# Side-chain swaps in a minibinder against ribosomal protein L9

The starting design was a 64-residue helical minibinder that had no well-defined position on its target, the chloroplastic 50S ribosomal protein L9 from Rhodogorgonaceae.

Target sequence: MKKTFQIIVKQEDTPLGKIGEIKTVKLGYASNYLIPNGIAEIASEGKIAHYNMLQEKRLEQTKYIYNKALNLQKYLEIISKISIRKKVGKHQQIFGRLTEKEIAEKLIEITGKQLQKKQIVIPEIKKLGLYRITIKLTEQIDTTLILNLLSNNF

Starting design: SEEEMKIIIAGILLTARILGLLDELIDYADKNPSKVNDRTAKRLKEIYFEVKAIKKMLIELEAQ

Computed backbone of the complex, before any changes:
């Protein structure tokens, strides 16, 4: 069997992978091409251990983010409907439009959980009434709420 | 404890739903003064703020 060798990728835009990834390649490929051309370098035991530690941390962070999103999805599904009160002018129209920031702030108030305005997907909302809004929690998880836009009487 | 946390979370979700219902009732009362007198409308608003205060305390307990 041909001997294999572990290397660290040093250049982008290669079929080997991303910069900093550890790959196993044939020794001749590494010694005659990858290393001399600066595409890769030798992966020492210390560098391999460091890379593996970084990958474990990345996986833990991804799992943590995913679990938080699932918990928030459950909260929002049970709540199902939120109300926001705004000053209205003529014909039940608010001044301007309801913003993603306002909805995010309301959801933080209701749930105690962190949300950003970029996670909120809404149509243009200028009148009182009921609207379906979407909350992006991760790339794989979103949820839908009903927003009841009411007049401000306080 | 885990049981205490479940009760707190349920309380947060319940109070959030109650506040939504009170918002709708208060809106109805404000739009229909001939059907809901001022004393009743005032009491709805008082209940709203009491439930809101309870929810705030529950969120603070969850954060501990």
């Amino acid at each position: 069997m041909k001997k294999t060798f572990q290397i660290i990728v040093k250049q982008e835009d290669t079929p080997l992978g991303k910069i900093g990834e550890i790959k196993t390649v044939k020794l001749g490929y590494a010694s005659n091409y990858l290393i001399p051309n600066g595409i890769a370098e030798i992966a020492s035991e210390g560098k391999i251990a460091h890379y593996n530690m970084l990958q474990e941390k990345r996986l833990e962070q991804t799992k943590y983010i995913y679990n938080k999103a699932l918990n928030l999805q459950k909260y929002l599904e049970i709540i199902s409907k939120i109300s926001i009160r705004k000053k209205v002018g003529k014909h039940q129209q608010i001044f301007g439009r309801l913003t993603e920031k306002e909805i995010a702030e309301k959801l933080i108030e209701i749930t105690g959980k962190q949300l950003q305005k970029k996670q909120i997907v809404i149509p243009e909302i200028k009148k009182l009434g009921l609207y379906r809004i979407t909350i992006k929690l991760t790339e794989q998880i979103d949820t839908t709420l009903i927003l009841n836009l009411l007049s401000n009487n306080f | 404890s885990e049981e205490e946390m479940k009760i707190i979370i349920a309380g947060i979700l319940l109070t959030a739903r109650i506040l939504g219902l009170l918002d709708e009732l208060i809106d109805y009362a404000d739009k229909n003064p001939s059907k809901v007198n001022d004393r009743t409308a005032k009491r709805l608003k008082e209940i709203y703020f009491e439930v809101k205060a309870i929810k705030k305390m529950l969120i603070e307990l969850e954060a501990q």

The structures and binding effects described here may be plausible, but all were computed and none was measured. Each candidate carried one swap made in the working design, meaning the best design up to that point.

## Phenylalanine 49 to glutamate

Swapping phenylalanine 49 to glutamate, in the binder's second helix, made predicted binding weaker than that of the starting design. A large aromatic side chain had given way to a charged one, but neither version was placed reliably enough to identify a lost contact.

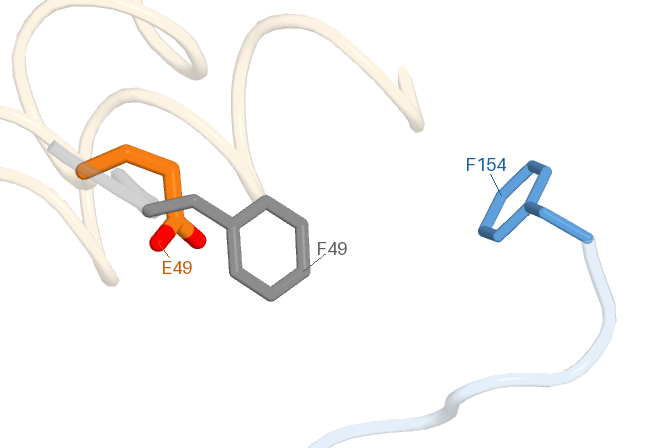
Phenylalanine 49 to glutamate near target Phe154, with the old side chain in gray, the new one in orange and the target in blue. The close-ups each come from a single predicted structure, whose polar contacts are dashed; some don't hold up in repeat predictions, and the text doesn't count them.

## Aspartate 23 to glutamate

The candidate changing aspartate 23 to glutamate, in the first helix, scored below the working design. The swap kept the negative charge and lengthened the side chain by a methylene group. With the binder's position still uncertain, contacts could not explain the decline.

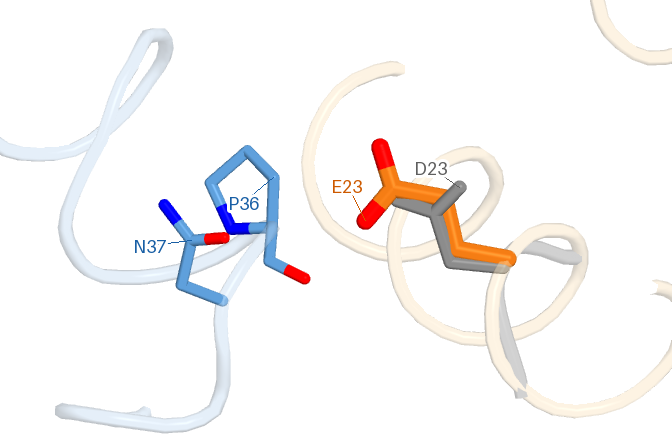
Aspartate 23 to glutamate with target Pro36 and Asn37, the old binder superimposed on the new pose.

## Alanine 16 to leucine

Predicted binding was weaker after a swap of alanine 16 to leucine in the first helix. Leucine offers more hydrophobic surface but needs more room, and no dependable arrangement emerged to show whether crowding was responsible.

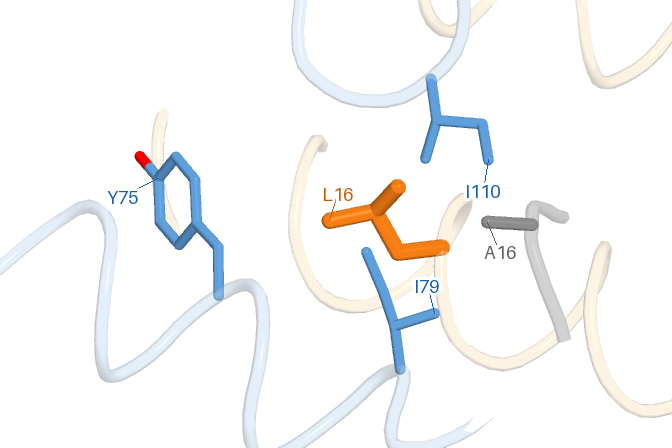
Alanine 16 to leucine beside target Tyr75, Ile79 and Ile110.

## Lysine 52 to glycine

Changing lysine 52 to glycine put the candidate below the working design. The swap removed a positive charge and may have loosened the second helix, since glycine favors helices poorly. The placement on the target remained unresolved.

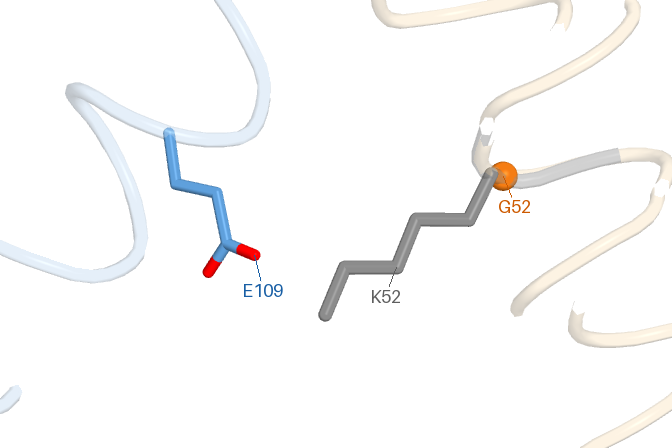
Lysine 52 to glycine near target Glu109.

## Glutamate 24 to glutamine

In the first helix, a swap of glutamate 24 to glutamine weakened predicted binding. The amide preserved the side chain's size while removing its charge, which suggested that the charge was useful, although no trustworthy contacts were available to confirm this.

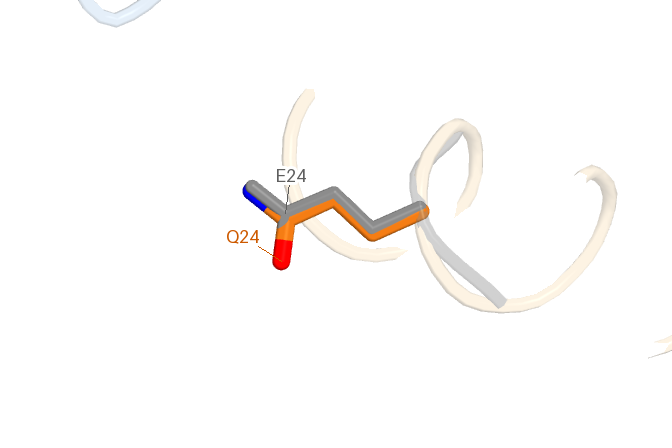
Glutamate 24 to glutamine, with the old binder overlaid on the new pose and no target residue near enough to draw.

## Glutamate 24 to arginine

A swap of glutamate 24 to arginine also scored below the working design. Reversing the charge left the binder without a settled position, as neutralizing it had. Both results were consistent with a preference for an acid here.

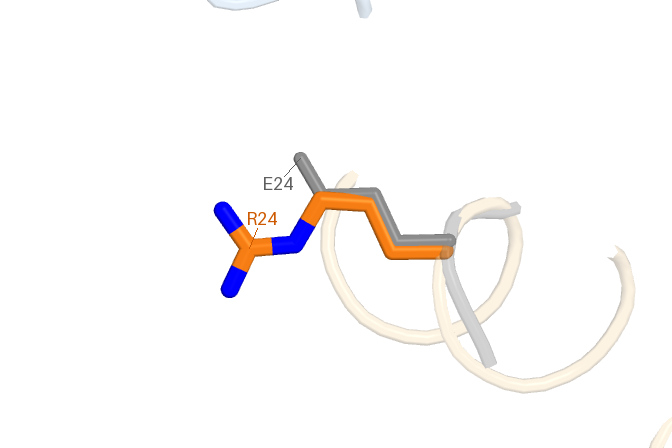
Glutamate 24 to arginine, with the old binder superimposed on the new pose and no target residue within drawing range.

## Leucine 13 to asparagine

Changing leucine 13 to asparagine, in the first helix, gave weaker predicted binding. Asparagine is more polar than leucine and less suited to a helix, but the complex was too uncertain to show whether either property mattered.

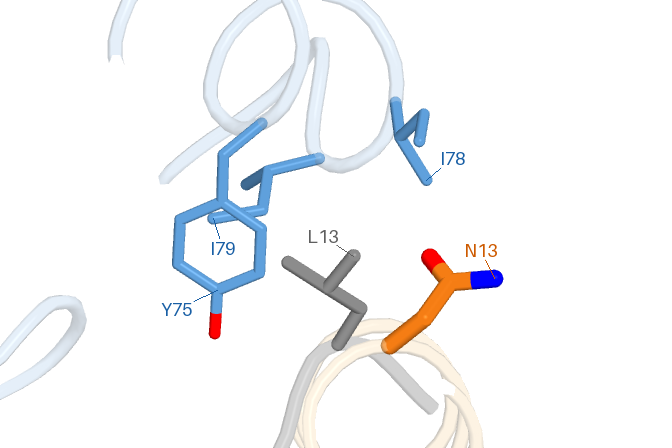
Leucine 13 to asparagine with target Tyr75, Ile78 and Ile79.

## Leucine 13 to tyrosine

The candidate taking leucine 13 to tyrosine scored below the working design, and again found no definite place on the target. Since both a small amide and a large aromatic ring fell short, the position may have favored leucine's aliphatic shape.

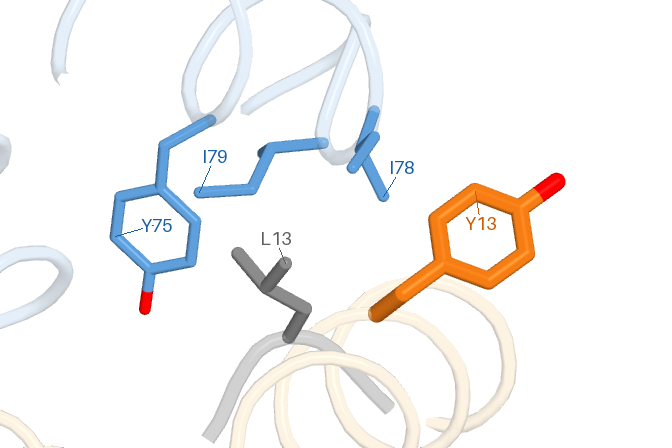
Leucine 13 to tyrosine with target Tyr75, Ile78 and Ile79.

## Glutamate 62 to leucine

Near the end of the second helix, swapping glutamate 62 to leucine made predicted binding weaker. Trading a carboxylate for a hydrocarbon did not settle the binder, so no particular contact could be blamed. The starting sequence remained the working design.

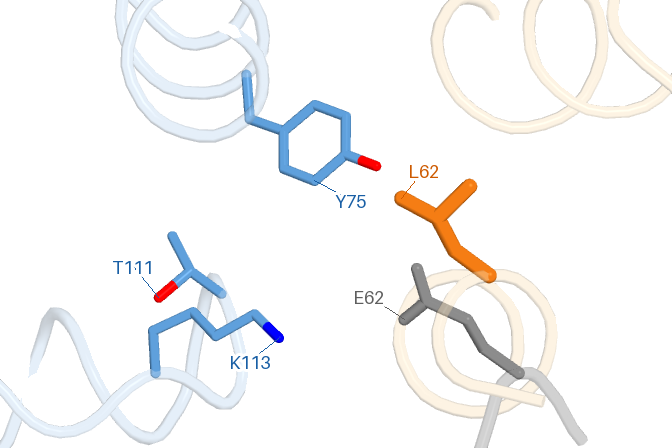
Glutamate 62 to leucine near target Tyr75, Thr111 and Lys113.

## Lysine 55 to histidine

Swapping lysine 55 to histidine, in the second helix, made predicted binding far stronger, and this candidate became the working design. The binder now adopted a well-defined position, in which His55 rested against target Ile110 and formed a hydrogen bond to its backbone.

Lysine can also donate hydrogen bonds, so the advantage probably lay in geometry. Its charged amine sits at the end of a long, flexible chain, whereas histidine holds its nitrogens in a compact ring that can cover a hydrophobic side chain while reaching the adjacent backbone.

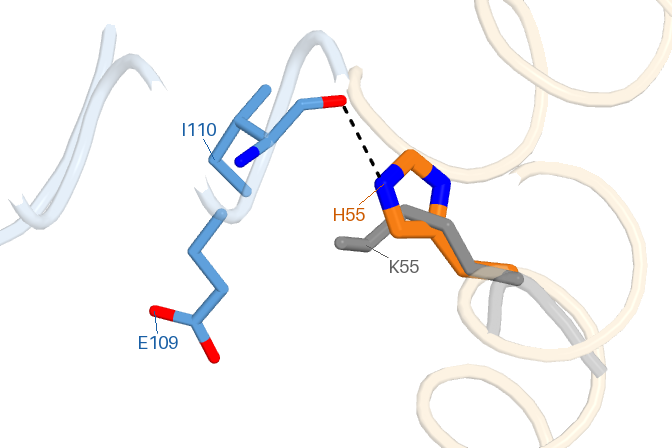
Lysine 55 to histidine beside target Glu109 and Ile110.

## Aspartate 23 to phenylalanine

The candidate changing aspartate 23 to phenylalanine scored far below the new working design. Binder Asp23 had lain against target Ser83 and Leu150, and had held target Arg85 through both a salt bridge and a backbone hydrogen bond. With phenylalanine, the binder lost its defined position altogether. The ring could not replace the charge pairing and may have been too bulky. The earlier decline with glutamate, though seen in the starting design, suggested that length mattered as well as charge.

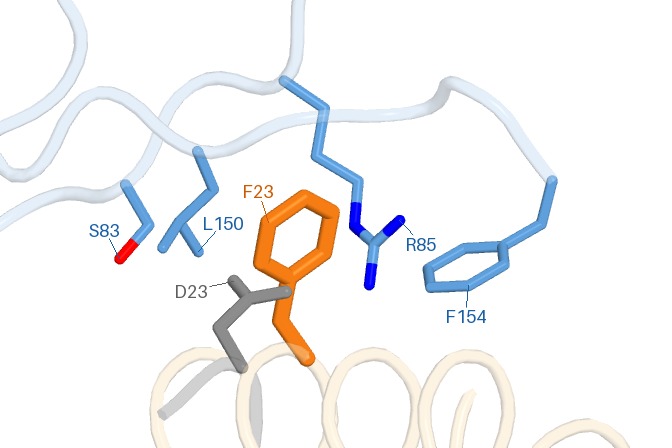
Aspartate 23 to phenylalanine among target Ser83, Arg85, Leu150 and Phe154.

## Aspartate 30 to asparagine

Predicted binding was essentially unchanged by a swap of aspartate 30 to asparagine in the first helix. Binder Asp30 had touched target Asn153 and hydrogen-bonded to it; the new amide bonded to that residue's backbone, while binder Arg17 gained a hydrogen bond to target Ser80. The negative charge therefore seemed dispensable, but the swap was not kept.

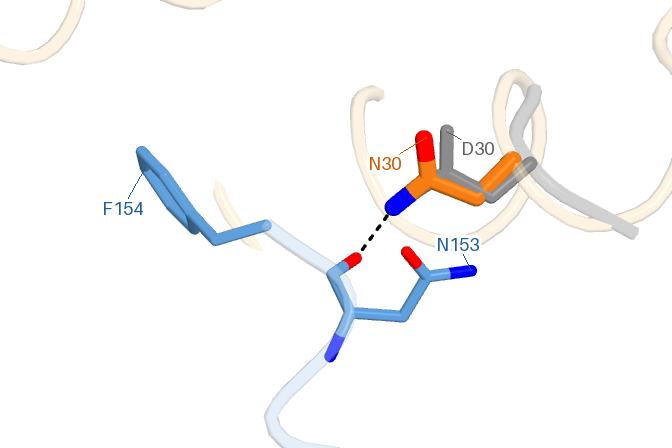
Aspartate 30 to asparagine near target Asn153 and Phe154.

## Aspartate 30 to glutamate

Changing aspartate 30 to glutamate left the candidate about level with the working design. The longer acid gave up target Asn153 for a salt bridge with target Arg85, and binder Arg17 lost a hydrogen bond to the backbone of target Ile78. Gains and losses may have cancelled, and the binder retained Asp30.

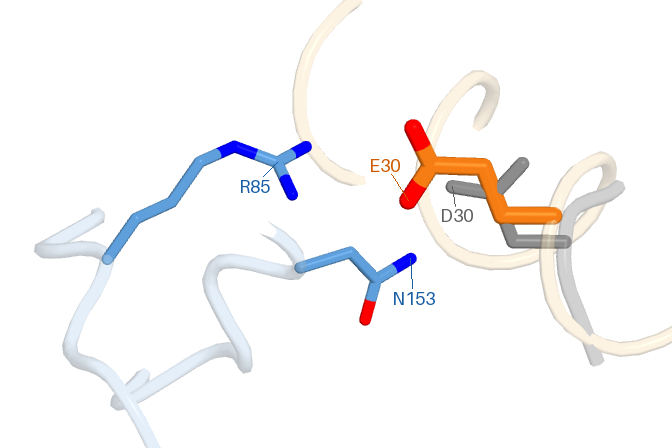
Aspartate 30 to glutamate with target Arg85 and Asn153.

## Glutamate 62 to isoleucine

A swap of glutamate 62 to isoleucine left predicted binding far weaker. Binder Glu62 had formed a hydrogen bond with target Tyr75 and a salt bridge with target Lys113, whereas isoleucine found no lasting contact. Binder Arg17 also stopped packing against target Ile78, though it gained a hydrogen bond to target Ser80. Together with the leucine result, this suggested that the carboxylate tethered the end of the helix in a way a hydrocarbon could not.

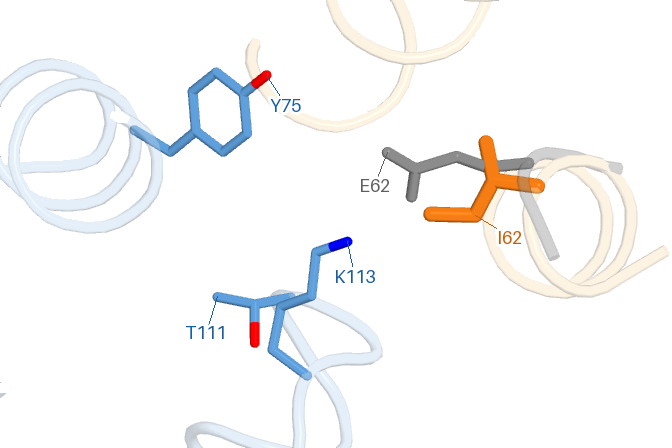
Glutamate 62 to isoleucine near target Tyr75, Thr111 and Lys113.

## Lysine 45 to leucine

In the second helix, changing lysine 45 to leucine produced a candidate that scored far below the working design. Both side chains lay against target Phe154, so that contact alone did not explain the result. However, binder Tyr48 and Phe49 both lost their contact with Phe154, while binder Arg17 gained a hydrogen bond to target Ser80. The branched leucine may have disturbed aromatic packing that the slender lysine allowed, preserving its own contact at its neighbors' expense.

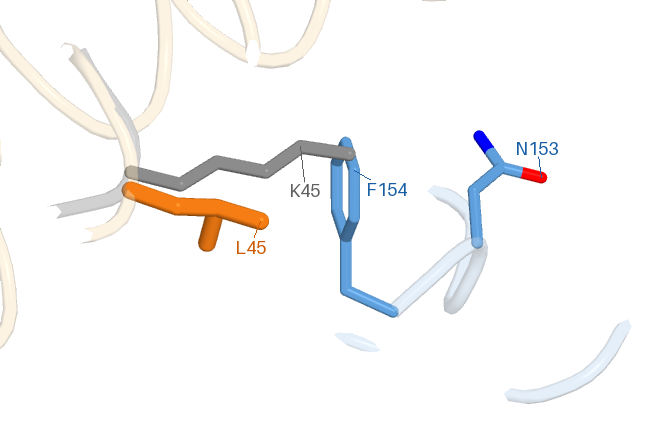
Lysine 45 to leucine beside target Asn153 and Phe154.

## Histidine 55 to leucine

Predicted binding became much weaker on swapping histidine 55 to leucine, so histidine was retained. Leucine still touched target Ile110, but its side chain could not form the hydrogen bond to that residue's backbone. Set beside the original lysine, this result suggested that the position needed packing and a well-aimed polar group together.

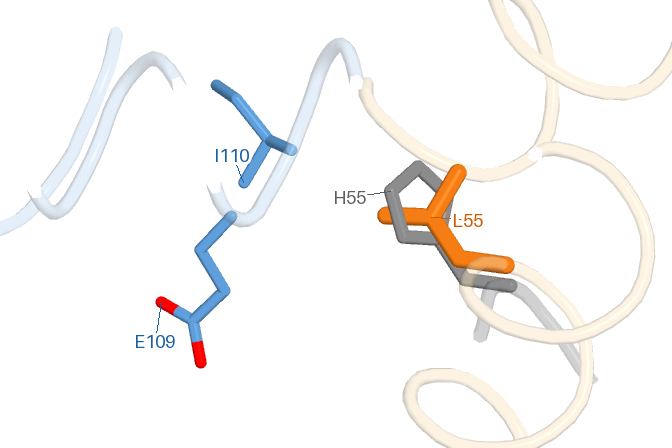
Histidine 55 to leucine beside target Glu109 and Ile110.

## Glycine 20 to valine

The candidate changing glycine 20 to valine, in the first helix, scored above the working design and replaced it. Glycine had only grazed target Ser83, whereas valine nestled against target Lys81 and Ile82. Hydrogen bonds also appeared from binder Asp23 to target Ser83 and from binder Glu24 to target Asn148, although binder Tyr48 lost contact with target Phe154. Valine probably filled space left empty by glycine, and may have helped to seat the nearby acids.

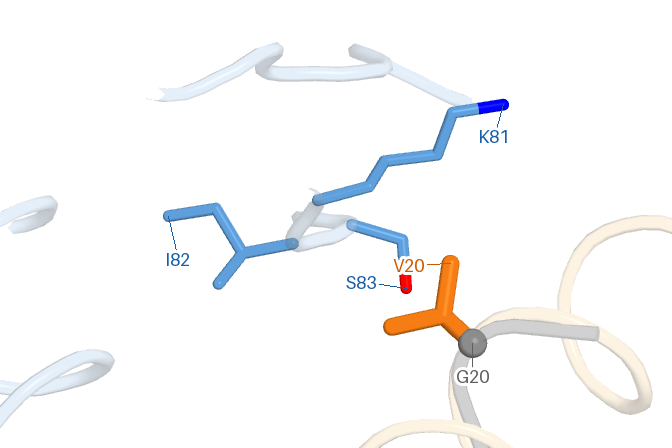
Glycine 20 to valine with target Lys81, Ile82 and Ser83.

## Isoleucine 9 to glutamate

Swapping isoleucine 9 to glutamate, early in the first helix, made no appreciable difference to predicted binding. Glutamate kept isoleucine's contact with target Tyr75 and added a salt bridge to target Lys74. The ion pair may only have offset the cost of drawing charges out of water and losing hydrophobic surface. The swap was not carried forward.

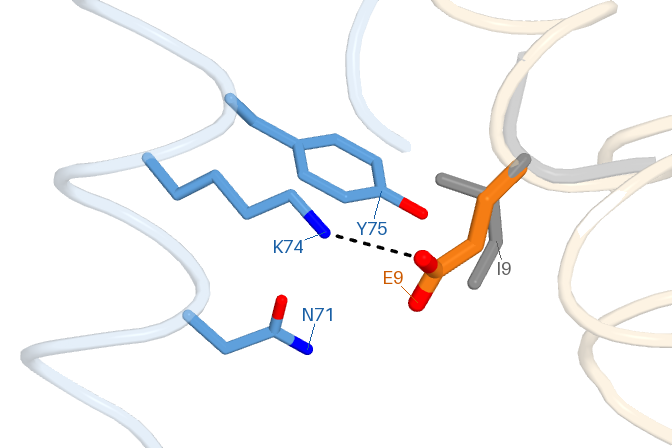
Isoleucine 9 to glutamate near target Asn71, Lys74 and Tyr75.

## Lysine 55 to histidine with glycine 20 to valine

The best design overall combined lysine 55 to histidine with glycine 20 to valine. It scored far above the starting design, and its interface was predicted with confidence.

Final design: SEEEMKIIIAGILLTARILVLLDELIDYADKNPSKVNDRTAKRLKEIYFEVKAIHKMLIELEAQ

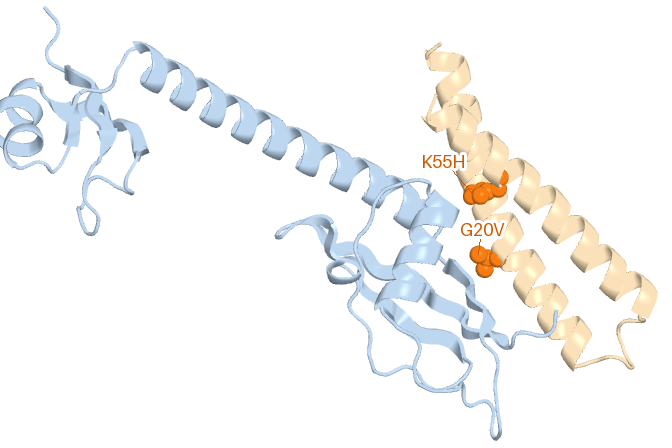
The whole final complex, with the target in pale blue, the binder in pale orange and the changed side chains, Val20 and His55, as orange spheres.

## What the predictions favored

The predictions favored a first helix with a largely nonpolar face. Binder Ile9, Leu13, Ala16 and Arg17 covered the target patch formed by Tyr75, Ile78 and Ile79, and binder Val20 extended the packing to target Lys81 and Ile82. Leucine was preferred over asparagine or tyrosine at position 13, and alanine over leucine at 16, although these comparisons preceded a defined pose. Farther along, acids were favored, with binder Asp23 pairing with target Arg85 and binder Glu24 with target Lys81.

On the second helix, the predictions favored histidine at 55, for packing and hydrogen bonding at target Ile110, and glutamate at 62, for target Tyr75 and Lys113. They also preferred lysine at 45, phenylalanine at 49 against target Phe154, and lysine at 52 opposite target Glu109.

Binder positions 9 and 30 tolerated the polar swaps tried, but new salt bridges there brought no clear predicted gain. The swaps most worth avoiding put hydrophobic side chains in place of binder Asp23, Lys45, His55 or Glu62, each of which made predicted binding far weaker. Added hydrophobic bulk was favored only at position 20, where glycine had apparently left room for it.